Interviewer: One arginine stands out in this site, on a target loop ringed by three acidic binder residues. The target is an integration host factor-like helix-two turn-helix domain-containing protein from an Actinomycetota bacterium.

Its sequence is: MGAPPHLSLEERRAALAKAAHSRKLRAEFKAEVKAGKKHWLDAFSSETDAIRKMRVKELLQSLPGIGEVRAMSLLERAGISHSRRIQGVGKSQYESLLRILKEDA

Our first template, a 65-residue minibinder, is: SPEREDEIYEAQREVFQEYIKEQIEEGRLDIDIEDVENEDVADEYMEIYKNYPEFEELFEEVRNQ

Predicted complex (target, then binder):
Amino acid sequence: MGAPPHLSLEERRAALAKAAHSRKLRAEFKAEVKAGKKHWLDAFSSETDAIRKMRVKELLQSLPGIGEVRAMSLLERAGISHSRRIQGVGKSQYESLLRILKEDA
Amino acid sequence: SPEREDEIYEAQREVFQEYIKEQIEEGRLDIDIEDVENEDVADEYMEIYKNYPEFEELFEEVRNQ
């Protein structure tokens, strides 16, 4: 495959701005979950692209008492890849994750 | 299946990132390599490039594997 076209300065700036905005949207969503304004399950029905592309591991770590080790353990028990994004979680996996979190509570 | 689609998306991003890093290292593309390693920036670059014929073909090849 040959060399790709160069991005214009404007295209590069727009991409960087959109990336920063996506990080902001994810941070705001996680803060709302922590504040009790949203349930963590709301991520799985989100139509917001930034949320749909968020790693499930990242979402779990926003919950009280859940660090990386515990988040990875939850994912393994639910049969969910450690790299899985919200958009890639099906109904059976969502239900497994909910069941497992209830058991740990 | 959402799992299958996410696996394809992840594979496409990995191939995209590897290709772009190679072009940067060979001096054929003027993009900061640290930006390409940032997942969010790489995703946005991929959105721009996905409409070019060579990337459309690459992404379809990954999907069909």
């Amino acid at each position: 495959m040959g060399a790709p076209p160069h991005l214009s300065l404007e295209e590069r700036r727009a991409a960087l701005a959109k990336a920063a905005h996506s990080r902001k949207l994810r941070a705001e969503f996680k803060a709302e979950v922590k504040a009790g304004k949203k349930h963590w399950l709301d991520a799985f029905s989100s139509e917001t692209d930034a949320i749909r592309k968020m790693r499930v591991k990242e979402l779990l770590q926003s919950l009280p008492g859940i660090g990386e080790v515990r988040a990875m353990s939850l994912l393994e028990r639910a049969g969910i890849s450690h790299s899985r994004r919200i958009q890639g979680v099906g109904k059976s996996q969502y239900e497994s994750l909910l069941r497992i979190l209830k058991e740990d509570a | 299946s959402p799992e299958r689609e996410d696996e394809i998306y992840e594979a496409q991003r990995e191939v995209f990132q590897e290709y772009i890093k190679e072009q940067i290292e060979e001096g054929r593309l003027d993009i900061d390599i640290e930006d390409v390693e940032n997942e969010d920036v790489a995703d946005e670059y991929m959105e721009i490039y996905k409409n070019y014929p060579e990337f459309e073909e690459l992404f379809e090849e990954v999907r069909n594997q």

Designer: Every structure and outcome here comes from computed models of the complex, not from measurement. Each step mutates the binder and is compared with the template, the best design so far.

Interviewer: Leu29 to Tyr comes with Ile48 to Lys. Leu29, in a loop, touches target Pro4 and His6; Ile48, in helix 3, touches target Leu7. Stronger binder, weaker, or no change?

Designer: Much weaker, by prediction. No reliable bound arrangement emerges. A charge beside the target's nonpolar Leu7 may be costly, but so may the bulkier ring.

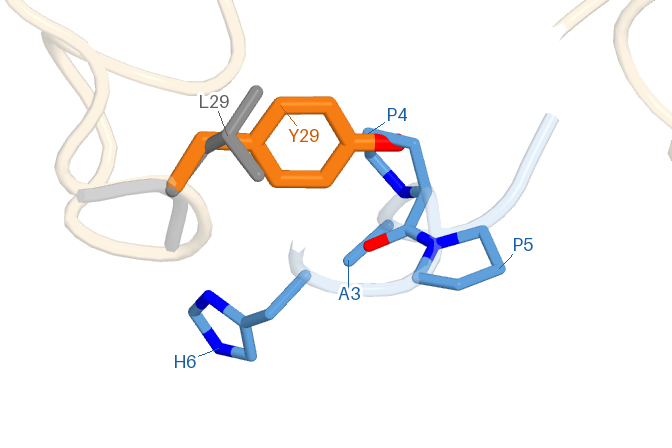
Leu29 to Tyr is overlaid on the earlier pose, with the old side chain gray, the new one orange, and target Ala3, Pro4, Pro5 and His6 blue. These views use one predicted model apiece and draw its polar contacts as dashes; the discussion ignores those that don't recur across predictions.

Interviewer: Leu29 to Val comes with Tyr49 to Leu. Tyr49, in helix 3, lies against target Pro4, Pro5 and Leu7 and hydrogen-bonds to Pro5's backbone. My colleague expects poorer binding. Do you?

Designer: No, predicted binding is stronger, and this becomes the template. Val29 meets target Pro5, and Leu49 keeps only Leu7. Smaller side chains may let this target segment settle better, though neither mutation is isolated.

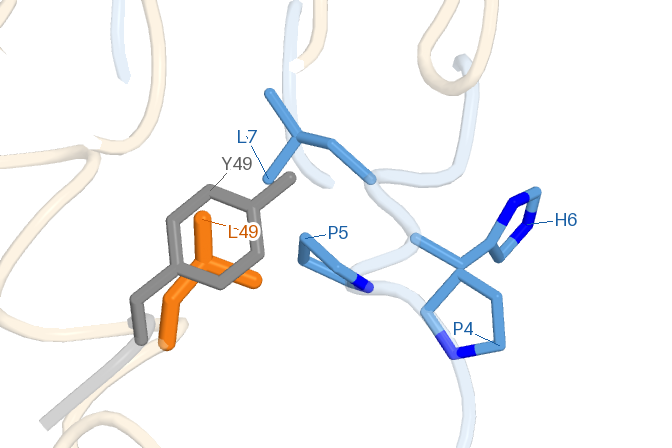
Tyr49 to Leu is shown beside target Pro4, Pro5, His6 and Leu7.

Interviewer: Rate two loop mutations, Ile31 to Leu and Tyr52 to Arg. Ile31 touches target Leu7; Tyr52 touches target Pro5 and hydrogen-bonds to His6's backbone. Helpful, harmful or neutral?

Designer: Helpful in the model, so both carry forward. Leu31 reaches target Arg12 as well as Leu7, and Arg52 retains the hydrogen bond. Broader packing may explain the pair's gain.

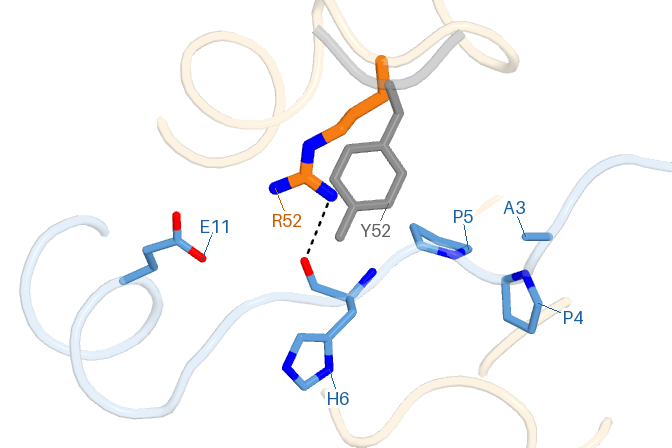
Tyr52 to Arg is shown with target Pro5, His6 and Glu11.

Interviewer: Keep, cut or indifferent on Asp32 to Pro with Glu44 to Val? Loop residue Asp32 has no steady partner; Glu44, in helix 3, rests on target Ala15, Lys18 and Ala19.

Designer: Cut; predicted binding worsens sharply. Pro32 touches target Arg12, while Val44 misses Ala19. Stiffening the loop or removing an acid near target Lys18 could be responsible.

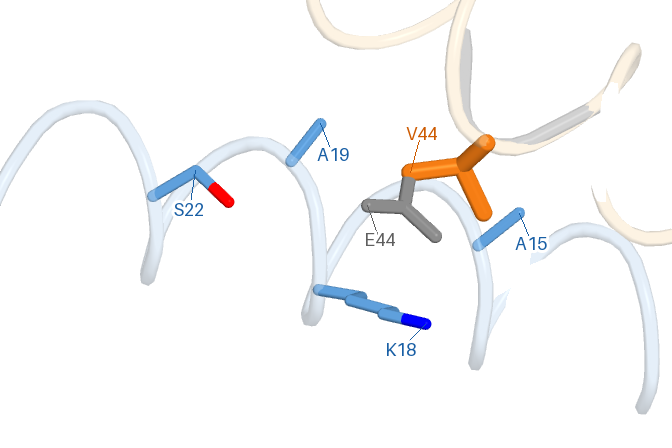
Glu44 to Val faces target Ala15, Lys18, Ala19 and Ser22.

Interviewer: What do Asp30 to Asn and Glu54 to Gly do to affinity? Loop residue Asp30 holds target Arg12 by a salt bridge and a backbone hydrogen bond; Glu54, in helix 4, grazes target Ala3 and Pro5.

Designer: Predicted affinity holds steady, so the template stays. Asn30 keeps the backbone bond, and Gly54 only brushes target Met1. Both charges seem dispensable.

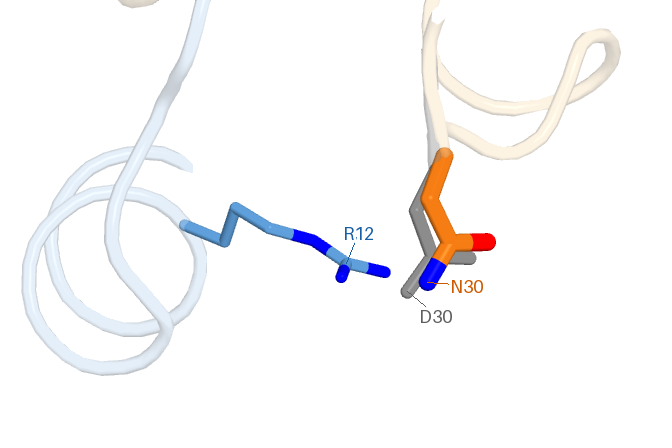
Asp30 to Asn is shown beside target Arg12.

Interviewer: Does Val29 to Leu with Val41 to Ile lose or gain affinity? Val29 touches target Pro5; Val41, in helix 3, touches target Leu16 and Ala19.

Designer: Neither, as modelled, and the template stands. Both keep their partners, suggesting room for slightly larger nonpolar groups.

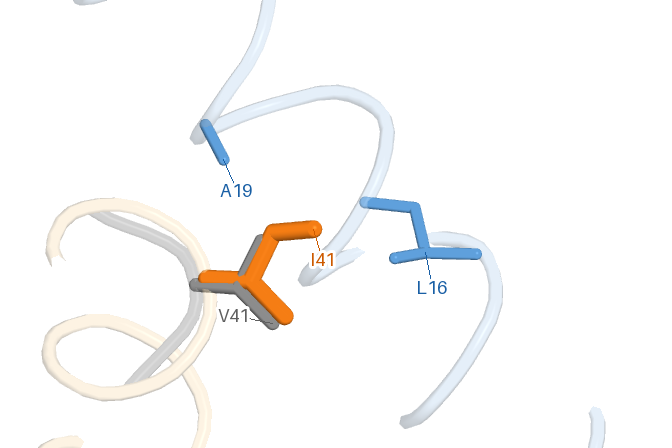
Val41 to Ile faces target Leu16 and Ala19.

Interviewer: In helix 1, take Pro2 to Leu and Glu10 to Gln. Pro2 rests on target Gly88; Glu10 forms salt bridges with target Arg55 and Arg85. Stronger, weaker or unchanged?

Designer: Unchanged in the prediction, so neither is adopted. Leu2 still meets target Gly88. Gln10 hydrogen-bonds to target Arg55 and Ser83's backbone, perhaps offsetting the lost bridges.

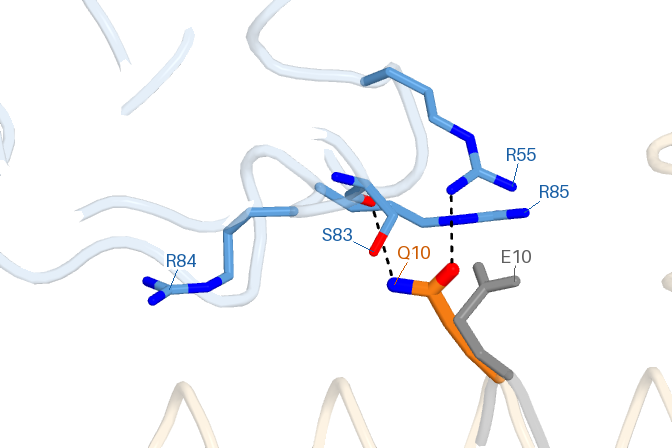
Glu10 to Gln is shown with target Arg55, Ser83, Arg84 and Arg85.

Interviewer: Glu3 to Asn comes with Glu39 to Val. Glu3, in helix 1, touches target Arg84 and Gln93; Glu39, in helix 3, pairs with target Arg55 and Arg85. Is binding poorer, as my colleague thinks?

Designer: Yes, it is predicted to be far poorer. Asn3 only skims the target, and Val39 touches target Arg55 with no salt bridges. Losing two acids facing arginines probably matters.

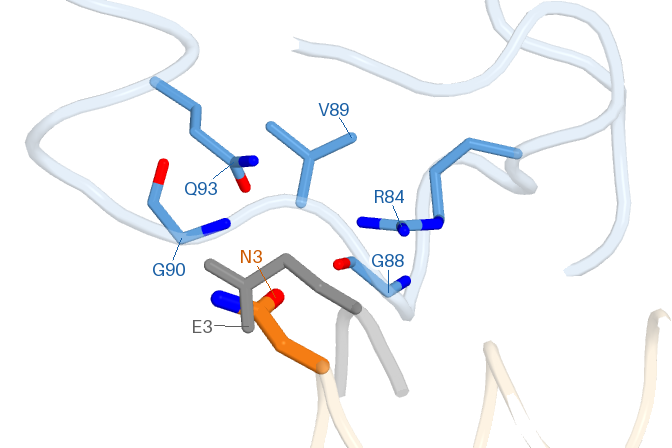
Glu3 to Asn is shown near target Arg84, Gly88 and Gln93.

Interviewer: Rate Glu3 to Asp, again beside target Arg84 and Gln93, with Asp35 to Leu. Asp35, in helix 2, touches target Leu16.

Designer: The pair hurts modelled binding badly. Asp3 hardly reaches target Arg84, while Leu35 stays on Leu16. Either shorter reach or lost charge could explain it.

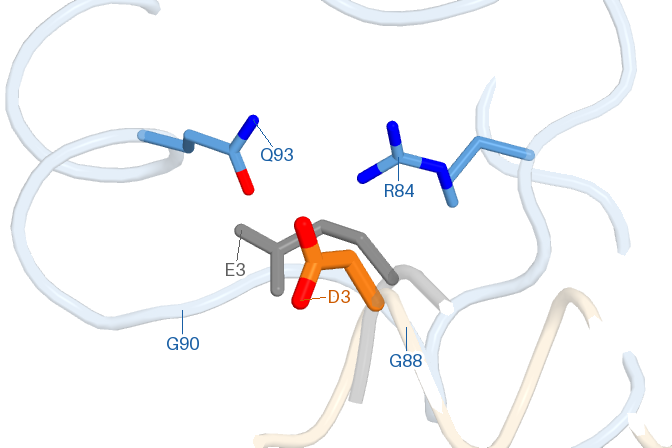
Glu3 to Asp is shown near target Arg84, Gly88, Gly90 and Gln93.

Interviewer: Your call on Tyr19 to Leu with Asp35 to Glu? Tyr19, in helix 1, lies on target Pro5, and Asp35 on target Leu16.

Designer: Cut; computed binding worsens. Glu35 adds a salt bridge to target Arg12, but Leu19 has no lasting contact. The lost ring packing may outweigh the new bridge.

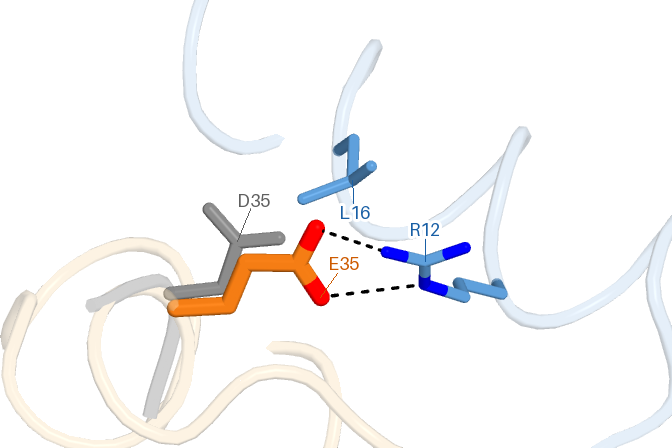
Asp35 to Glu is shown with target Arg12 and Leu16.

Interviewer: How do Gln23 to Leu and Leu49 to Ile affect affinity? Gln23, in helix 1, grazes target Pro4 and Pro5; Leu49 now touches target Pro5 and Leu7.

Designer: They lower predicted affinity. Leu23 meets target Pro5 and Ile49 keeps both partners, but binder Tyr19, Ile20 and Val29 all lose that proline. The surrounding packing appears disturbed.

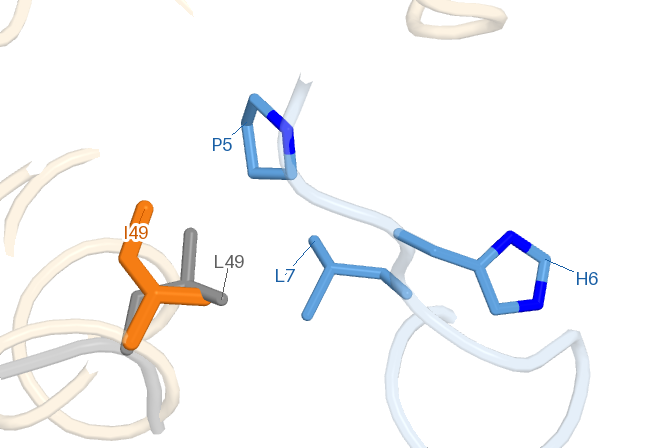
Leu49 to Ile is shown beside target Pro5, His6 and Leu7.

Interviewer: Asp6 to Lys comes with Asp35 to Ser, at the contact with target Leu16. Asp6, in helix 1, pairs with target Arg84, touches Gly88, and hydrogen-bonds to Gln87 and Arg85's backbone. Loss or gain?

Designer: A large predicted loss, with no dependable placement of the binder. Lysine among those arginines is plausibly repelled, though the serine may contribute.

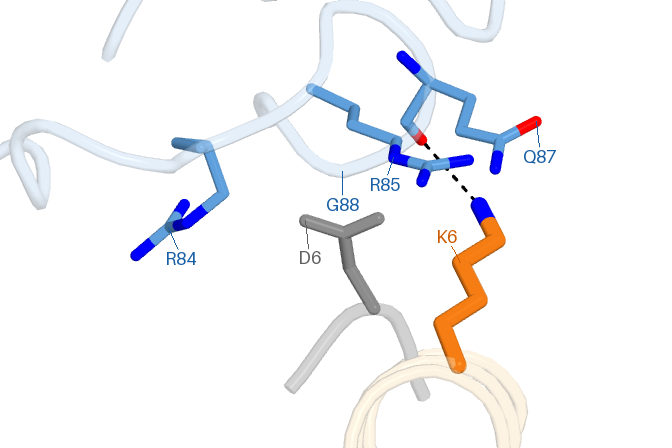
Asp6 to Lys is shown with target Arg84, Arg85, Gln87 and Gly88.

Interviewer: Sort Glu10 to Gln with Glu44 to Ile: stronger, weaker or unchanged? Glu10 bridges target Arg55 and Arg85; Glu44 touches target Ala15, Lys18 and Ala19.

Designer: Far weaker, as computed. Gln10 hydrogen-bonds to target Arg85, and Ile44 misses Ala19. Since Gln10 is tolerated in an earlier step, suspicion falls on position 44.

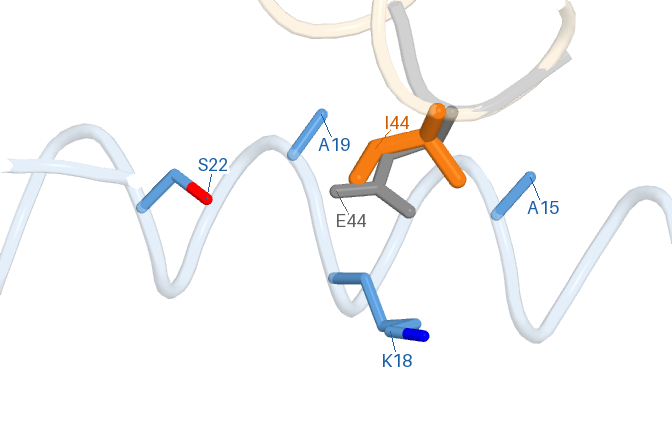
Glu44 to Ile faces target Ala15, Lys18, Ala19 and Ser22.

Interviewer: Glu7 to Asp comes with Asn38 to Asp. Glu7, in helix 1, pairs with target Arg84; loop residue Asn38 brushes target Arg23. My colleague suspects weaker binding. Agreed?

Designer: No, modelled binding is stronger, making this the template. Asp7 keeps the bridge to target Arg84, and Asp38 gains one to target Arg23. Binder Glu3 also regains its Arg84 bridge. Better charge pairing is the likely reason, with credit going to the pair.

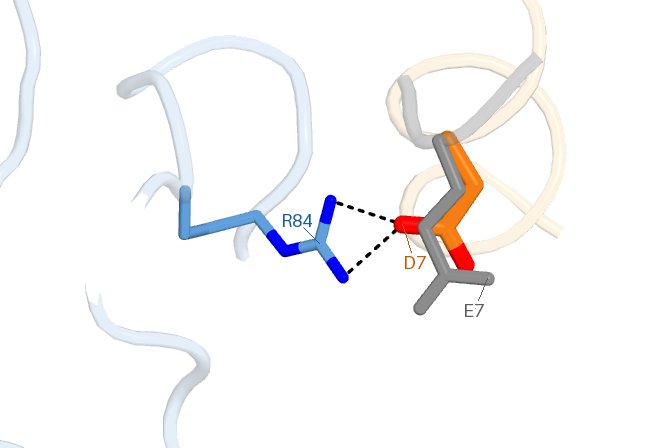
Glu7 to Asp is shown beside target Arg84.

Interviewer: Rate Asp6 to Leu with Tyr9 to Phe, both in helix 1. Asp6 engages target Arg84, Arg85, Gln87 and Gly88; Tyr9 lies against target Lys53 and Arg85.

Designer: They hurt predicted binding greatly. Leu6 merely skims target Gln87 and Gly88, Phe9 has no stable partner, and binder Pro2, Glu3 and Asp7 lose contacts. The removed polar groups may anchor this end of the helix.

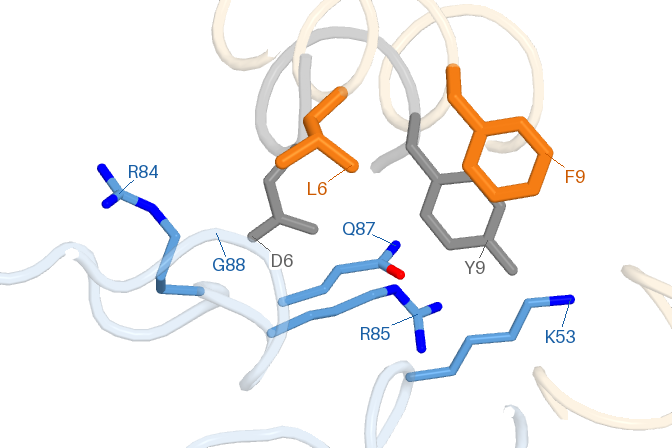
Asp6 to Leu and Tyr9 to Phe are shown with target Lys53, Arg84, Arg85, Gln87 and Gly88.

Interviewer: Keep, cut or indifferent on Asp40 to Lys with Val41 to Arg, in helix 3? Asp40 bridges target Arg23 and Arg26, Val41 touches target Leu16, and both touch Ala19.

Designer: Cut; expected binding worsens drastically, and no convincing complex forms. Two positive charges probably suit this arginine-rich target helix poorly.

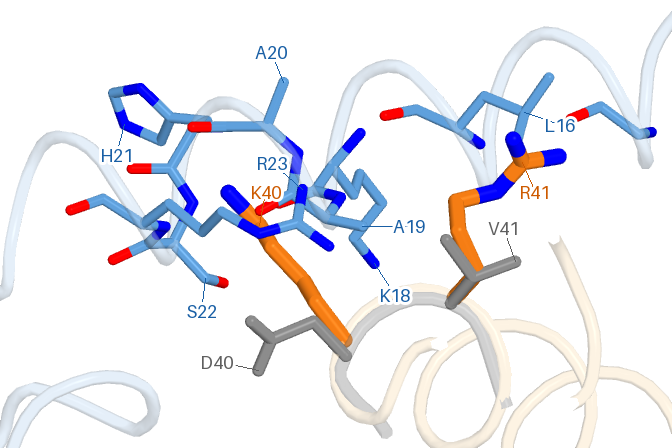
Asp40 to Lys and Val41 to Arg are overlaid on the earlier pose, near target Leu16, Ala19 and Arg23.

Interviewer: What do Asp30 to Gly and Asp32 to Ser do to affinity? Asp30's backbone hydrogen-bonds to target Arg12, which Asp32 only grazes.

Designer: Nothing meaningful is predicted, so the template stays. Gly30 just brushes target Arg12, and Ser32 has no steady contact. Even that backbone bond seems optional.

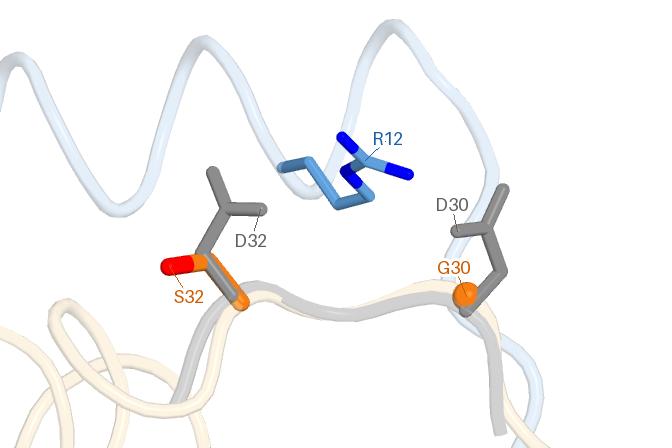
Asp30 to Gly and Asp32 to Ser are shown near target Arg12.

Interviewer: Does Tyr19 to Phe with Glu44 to Leu gain or lose? Tyr19 touches target Pro5; Glu44 touches target Ala15, Lys18 and Ala19.

Designer: It loses predicted affinity. Phe19 keeps target Pro5, while Leu44 misses Ala19. That contact also disappears harmlessly in the step with Asn30, so the missing acid near target Lys18 is a likelier cause.

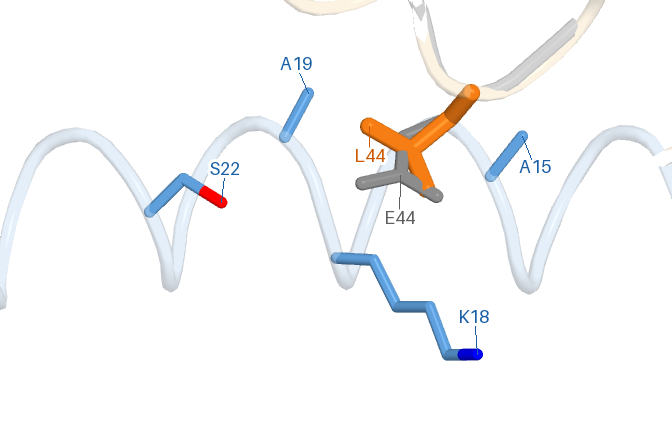
Glu44 to Leu faces target Ala15, Lys18, Ala19 and Ser22.

Interviewer: Ile20 to Gln comes with Asp40 to Ser. Ile20, in helix 1, touches target Pro5; Asp40 bridges target Arg23 and Arg26. Stronger, weaker or no change?

Designer: Much weaker in the model. Gln20 loses its contact, and Ser40 keeps only target Ala19. Lost packing and lost salt bridges may both contribute.

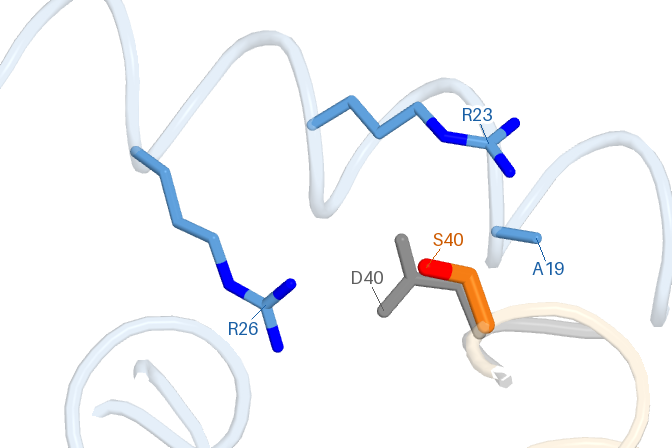
Asp40 to Ser is shown with target Ala19, Arg23 and Arg26.

Interviewer: Which design is best overall?

Designer: The template carrying Leu29 to Val, Tyr49 to Leu, Ile31 to Leu, Tyr52 to Arg, Glu7 to Asp and Asn38 to Asp. It is predicted to bind far better than the start, with a confidently modelled interface.

Its sequence is: SPEREDDIYEAQREVFQEYIKEQIEEGRVDLDIEDVEDEDVADEYMEILKNRPEFEELFEEVRNQ

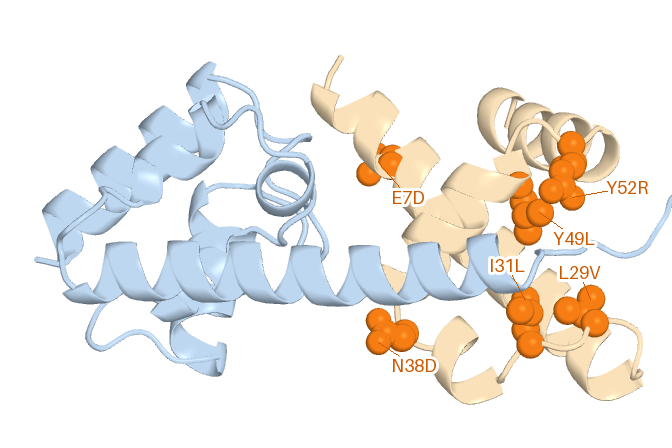
The whole final complex shows the target in pale blue, the binder in pale orange, and side chains that differ from the start as orange spheres.

Interviewer: What does this target want from a binder?

Designer: The predictions favor acids facing its basic residues. Binder Glu3, Asp6 and Asp7 gather around target Arg84, with Asp6 also hydrogen-bonding into that loop. Binder Glu10 and Glu39 meet target Arg55 and Arg85, though position 10 can tolerate glutamine. Binder Asp38 and Asp40 pair with target Arg23, Asp40 also reaches target Arg26, and binder Glu44 lies along target Lys18.

They also favor nonpolar packing: binder Tyr19, Ile20, Val29 and Phe55 around target Pro5; binder Leu31, Tyr45, Ile48 and Leu49 around target Leu7; and valine or isoleucine at binder position 41 against target Leu16 and Ala19. Binder positions 30 and 54 look permissive.

They disfavor positive charges at binder positions 6, 40, 41 and 48, nonpolar replacements for Asp6, Glu39 or Glu44, and shortening Glu3. Because the mutations all come in pairs, each single-position preference remains an inference.